A binder for this site on a bacterial integron gene cassette protein faces a mixed chemical problem. The largely helical surface sets proline, valine, leucine and cysteine beside charged side chains and backbone groups. Covering nonpolar atoms is generally favorable, but any polar group that loses its water needs a new partner.

Target sequence: MKDLLFVYVDVDDTLVEKTDEGDRPKPAVVRHVCELHKQGALLYCWSTGGEDHARATAQKLGIEGCFAGFLHKPHIFIDDQSAAEWPGFLHVRPDELQTFEDYRREVEKRAE

Starting design, a helical minibinder of 81 residues: GLLEKVRAEYEKKKAKYEAGEGYTIEDAWDALSDLLDWFEEEEAKVDDEEEKAKAKEEFEEKAMDIYFIVLGKALAYLAAQ

All structures and changes in binding described here come from computer prediction, with nothing measured in a laboratory. The binder meets the target with its second and third helices, and each round mutates the running best and is compared with it.

Round 1. What happens with alanine in place of Trp29 and tyrosine in place of Glu60? On binder helix 2, Trp29 lies against target Cys34, His37, Lys38 and Cys66 and hydrogen bonds to the Gly62 backbone. On helix 3, Glu60 touches target Pro27.

Result: The pair is predicted to be very harmful and is dropped. No reliable binding arrangement emerges. Losing the broad indole ring is a plausible cause, but the two mutations cannot be separated.

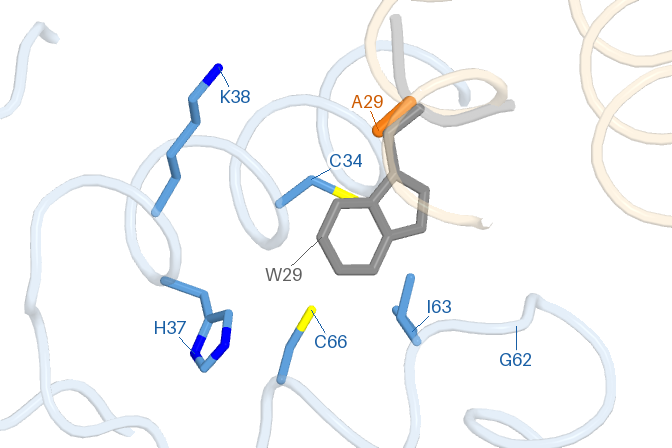
Alanine in place of Trp29 near target Cys34, His37, Lys38 and Cys66, with the old side chain gray, the new one orange and target residues blue. These views use one predicted model apiece and draw its polar contacts as dashes; the text counts only contacts that most of the models share.

Round 2. How does the binder fare with aspartate in place of Met64? This helix 3 methionine rests on target Pro25 and Pro27.

Result: The variant underperforms badly in silico, and its position on the target becomes uncertain. Proline rings offer a carboxylate nothing in exchange for its water, which probably makes a flexible, nonpolar side chain the better match.

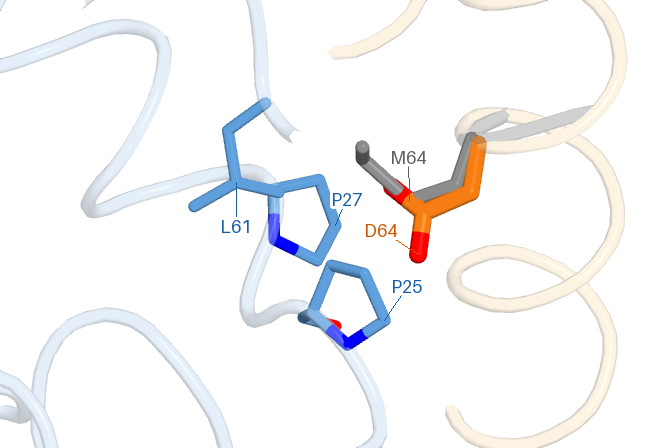
Aspartate in place of Met64, laid onto the earlier design's pose, near target Pro25, Pro27 and Leu61.

Round 3. What follows from valine in place of Tyr67? The tyrosine, on helix 3, leans on target Leu61 and hydrogen bonds to its backbone.

Result: The modelled interaction gets much weaker, with no dependable structure for the complex. Valine is nonpolar, but it lacks tyrosine's reach and hydroxyl and is a poor helix former, any of which could matter.

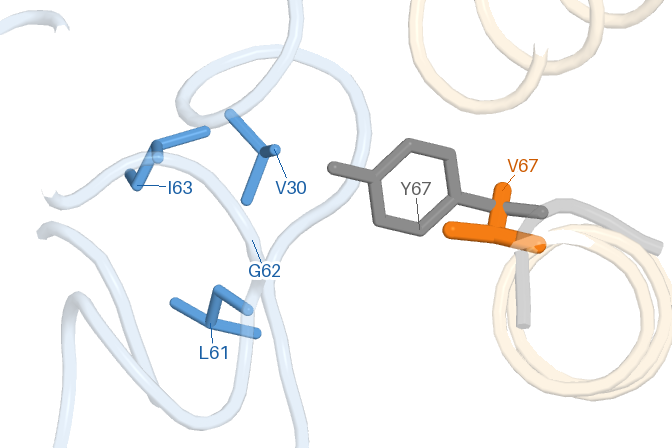
Valine in place of Tyr67, near target Val30, Leu61, Gly62 and Ile63.

Round 4. What is the effect of glutamine in place of Ser33? This helix 2 serine touches target Arg31 and shares a backbone hydrogen bond with it.

Result: The mutation is predicted to be very harmful. Gln33 still touches target Arg31, but hydrogen bonds to Glu35 instead. That exchange hardly explains so large a loss, though a longer side chain may fit poorly here.

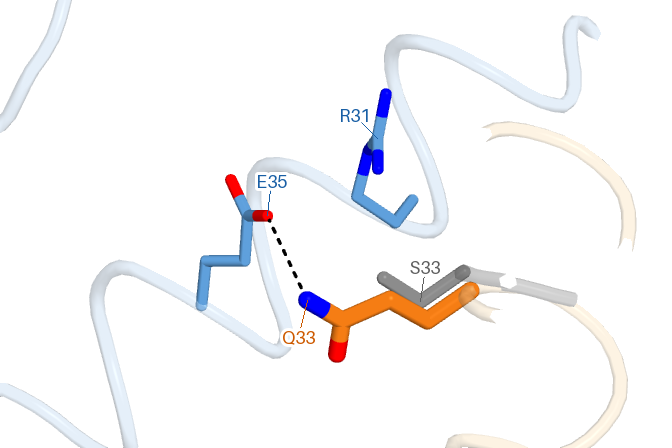
Glutamine in place of Ser33, near target Arg31 and Glu35.

Round 5. What does aspartate in place of Leu36 do? The leucine extends from helix 2 onto target Pro27 and Arg31.

Result: In silico, the variant underperforms by a wide margin. Asp36 forms a salt bridge with target Arg31 but sits near the like-charged Glu35. The binder shifts, so that its Met64 gains target Val30 and Arg31 and its Phe68 gains Pro27, while its Glu26 and Trp29 lose target Lys38. Repulsion and lost nonpolar contact probably outweigh the new ion pair.

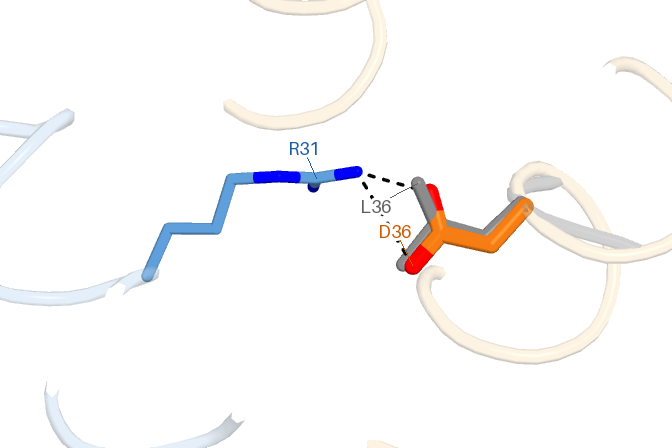
Aspartate in place of Leu36 near target Arg31, with the old binder laid onto the new pose.

Round 6. What about methionine in place of Leu32 together with valine in place of Tyr67? Leu32, on helix 2, sits against target Val30 and Arg31, while Tyr67 touches target Leu61 and bonds to its backbone.

Result: The modelled interaction is again far weaker, and the starting design remains the running best. No trustworthy complex is predicted. Val67 did comparable damage alone, so this says little about Met32.

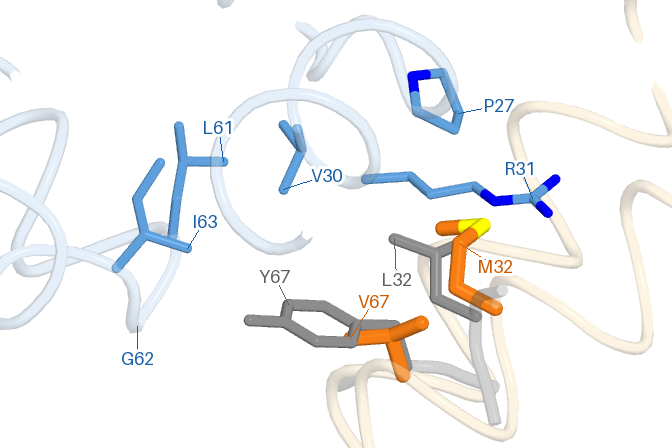
Methionine in place of Leu32 and valine in place of Tyr67, near target Val30, Arg31 and Leu61.

Round 7. What happens with phenylalanine in place of Leu36 and leucine in place of Lys56? Leu36 touches target Pro27 and Arg31, whereas Lys56, on helix 3, has no persistent partner on the target.

Result: The pair is predicted to be helpful, and both mutations enter the running best. Phe36 keeps target Pro27 and Arg31 and adds Ala28, although binder Glu26 and Trp29 lose their contacts with target Lys38, including a salt bridge. Leu56 makes no lasting contact. The ring's wider nonpolar coverage is a plausible reason, but neither mutation is tested alone, so the credit stays with the pair.

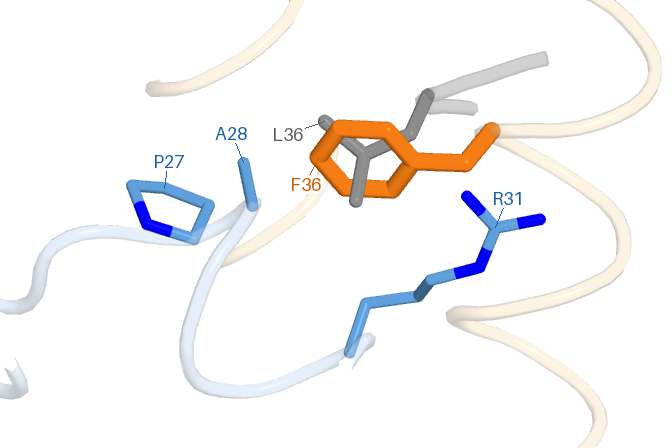
Phenylalanine in place of Leu36, near target Pro27, Ala28 and Arg31.

Round 8. How does tyrosine in place of Leu32 fare? The leucine fits against target Val30 and Arg31.

Result: This variant greatly underperforms the running best in silico and cannot be placed on the target with any certainty. A long, rigid ring with a polar tip may be too much for the space that leucine fills.

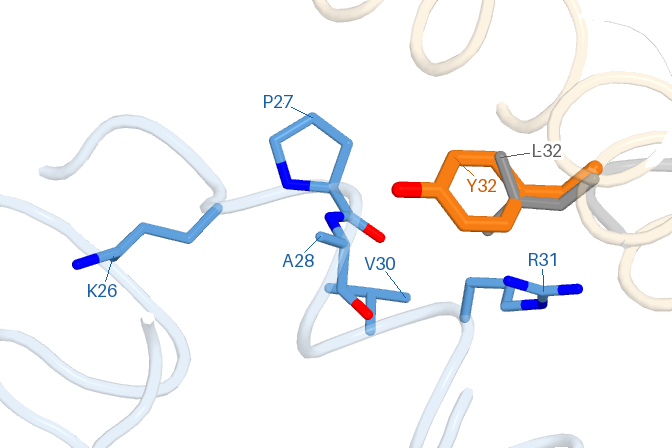
Tyrosine in place of Leu32, laid onto the earlier design's pose, near target Pro27, Val30 and Arg31.

Round 9. What comes of glutamate in place of Phe68? This helix 3 ring covers target Pro25 and Leu61.

Result: The modelled interaction gets weaker, so Phe68 stays. Glu68 finds no regular partner, although binder Tyr67 picks up target Val30. The charged side chain likely prefers water to the nonpolar patch.

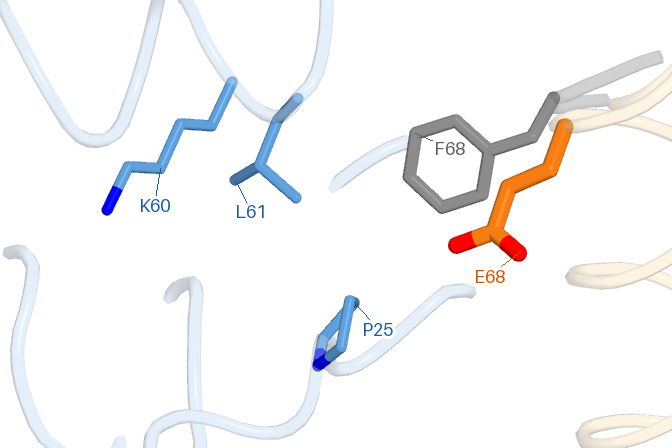
Glutamate in place of Phe68, near target Pro25, Lys60 and Leu61.

Round 10. What does arginine in place of Leu75 do? The leucine lies toward the end of helix 3 and makes no consistent contact with the target.

Result: The variant outperforms the running best in silico and replaces it. Arg75 hydrogen bonds to the backbone of target Gln59. Its length and donor-rich tip probably let it engage a carbonyl to which leucine cannot bond.

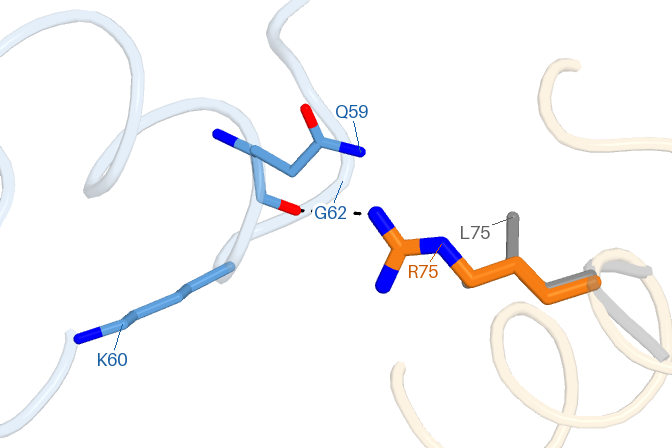
Arginine in place of Leu75, near target Gln59, Lys60 and Gly62.

Round 11. What is the effect of glutamate in place of Leu78? Farther along helix 3, this leucine has no sustained contact with the target.

Result: The mutation is predicted to be harmless, but brings no clear gain and is not kept. Glu78 also stays off the target, which probably explains the indifference.

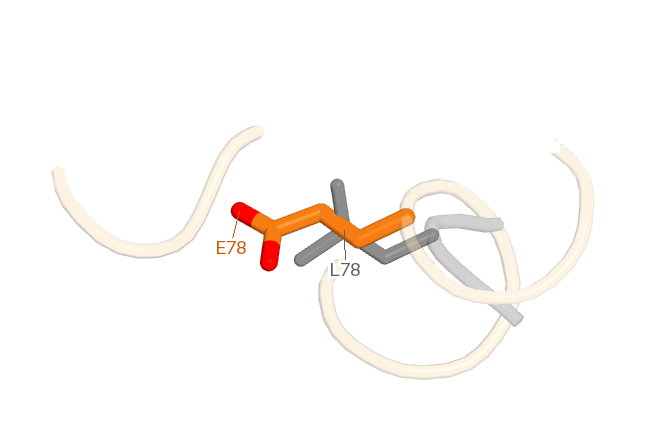
Glutamate in place of Leu78, with no target residue near enough to draw.

Round 12. What follows from glutamate in place of Ala15? This alanine is on helix 1, outside the interface.

Result: The modelled interaction is essentially unchanged, and the running best stands. Glu15 gains no target partner, so its charge is presumably too remote to matter.

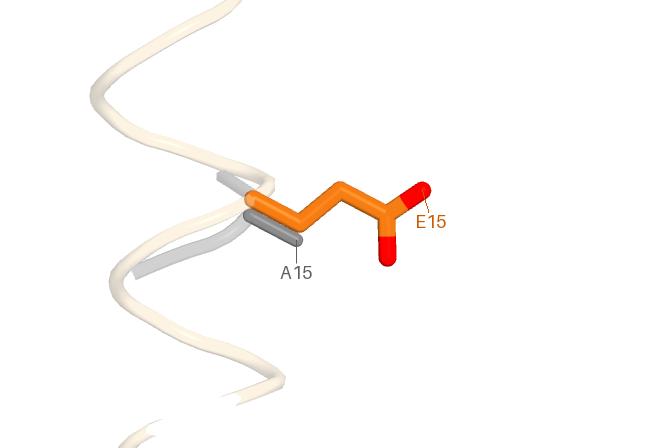
Glutamate in place of Ala15, with no target residue close enough to appear.

Round 13. What about tyrosine in place of Ser33 and asparagine in place of Leu71? In the running best, Ser33 hydrogen bonds to target Glu35, and Leu71, on helix 3, lies over target Gly62.

Result: Together they are predicted to be very harmful, leaving no credible bound arrangement. Crowding at position 33 would agree with the glutamine result, but the polar Asn71 could also contribute.

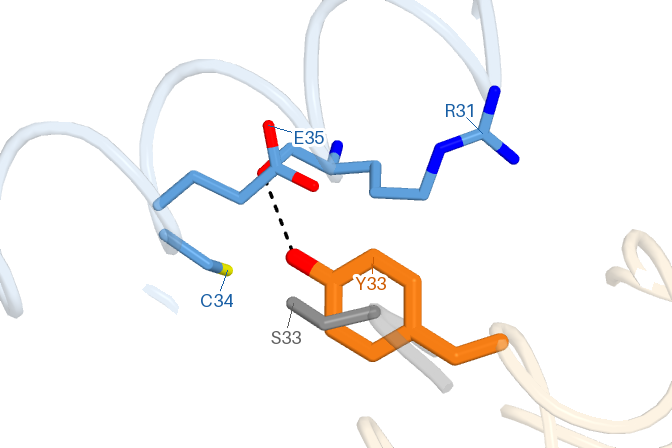
Tyrosine in place of Ser33, near target Arg31, Cys34 and Glu35.

Round 14. How does the binder respond to histidine in place of Arg75? The arginine hydrogen bonds to the backbone of target Gln59.

Result: The variant underperforms in silico, and Arg75 is retained. His75 holds no stable contact with the target. Histidine can donate a hydrogen bond, but it is probably too short to make this one.

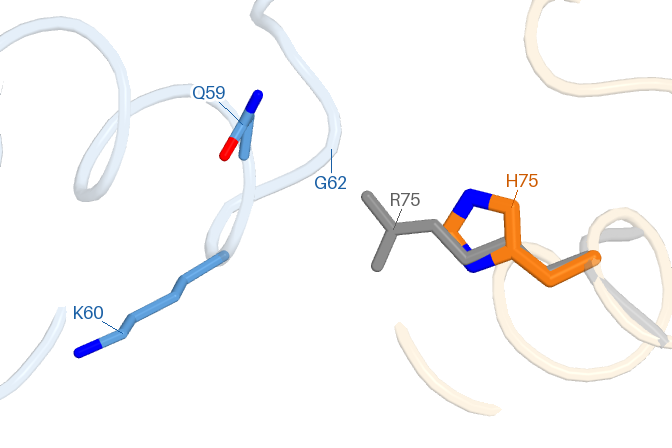
Histidine in place of Arg75, near target Gln59, Lys60 and Gly62.

Round 15. What happens with glutamine in place of Glu60? The glutamate rests against target Pro27.

Result: This mutation is predicted to be harmless, with no advantage that would carry it forward. Gln60 touches the same proline, suggesting that the contact does not depend on charge.

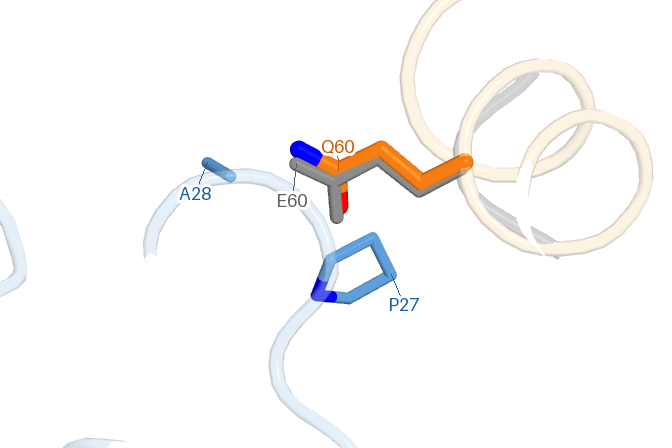
Glutamine in place of Glu60, near target Pro27 and Ala28.

Round 16. What comes of tyrosine in place of Leu71? The leucine covers target Gly62.

Result: The modelled interaction weakens, so Leu71 stays. Tyr71 still touches target Gly62 and now hydrogen bonds to the Gln59 backbone, but binder Arg75 loses its own bond there, and binder Phe68 loses target Pro25. The larger ring seems to gain its contact at its neighbors' expense.

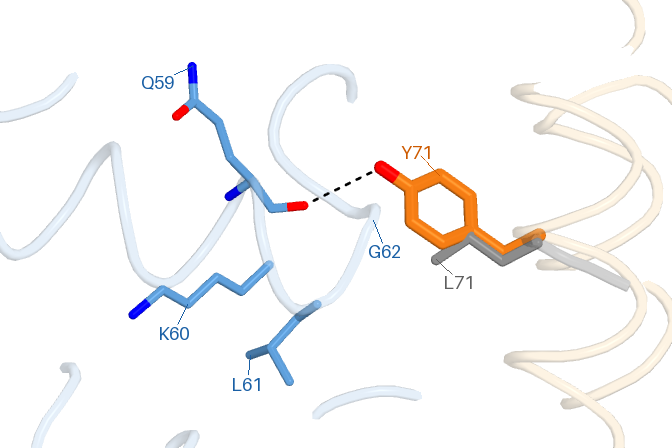
Tyrosine in place of Leu71, near target Gln59, Lys60, Leu61 and Gly62.

Round 17. What do tyrosine in place of Trp29 and phenylalanine in place of Glu60 do? Trp29 now lies against target Cys34, His37, Ile63, Gly65 and Cys66 and bonds to the Gly62 backbone. Glu60 still touches target Pro27.

Result: The pair underperforms severely in silico, with no convincing placement on the target. Tyrosine may be unable to reproduce the indole's shape and hydrogen bond. However, both rounds that remove Trp29 also put a ring at binder position 60, so either site could be responsible.

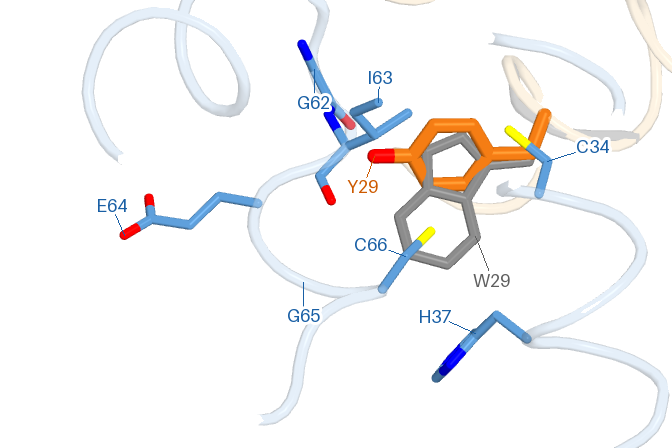
Tyrosine in place of Trp29, laid onto the earlier design's pose, near target Cys34, His37, Gly62 and Cys66.

The overall best is the design from round 10, carrying Phe36, Leu56 and Arg75. It far outperforms the starting design in silico, and its interface is predicted with confidence.

Final sequence: GLLEKVRAEYEKKKAKYEAGEGYTIEDAWDALSDLFDWFEEEEAKVDDEEEKAKALEEFEEKAMDIYFIVLGKARAYLAAQ

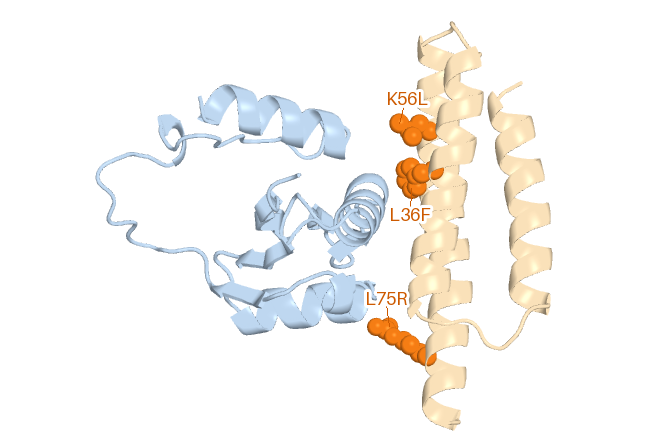
The whole final complex, with the target pale blue, the binder pale orange and side chains that differ from the start as orange spheres.

For this target, the predictions favor a nonpolar center with well-placed polar contacts around it. On binder helix 2, that means tryptophan at 29 beside the target's cysteines, leucine at 32 against target Val30, a small residue such as serine at 33, and a hydrophobic one at 36, where phenylalanine does best in company with Leu56. In the final model, binder Asp30 pairs with target Lys38, and binder Asp37 and Glu40 with target Arg31, though no round mutates these acids.

On helix 3, the predictions favor Met64 and Phe68 over the patch formed by target Pro25, Pro27 and Leu61, with binder Leu71 covering target Gly62. Binder Tyr67 and Arg75 supply donors long enough to reach the target's backbone. Binder positions 15 and 78 tolerate glutamate, and position 60 does not need its charge. The predictions argue against acids at binder positions 36, 64 and 68, extra bulk at 32, 33 and 71, and shorter side chains at 67 and 75. A new hydrogen bond or salt bridge is not expected to strengthen binding if it spoils the surrounding fit.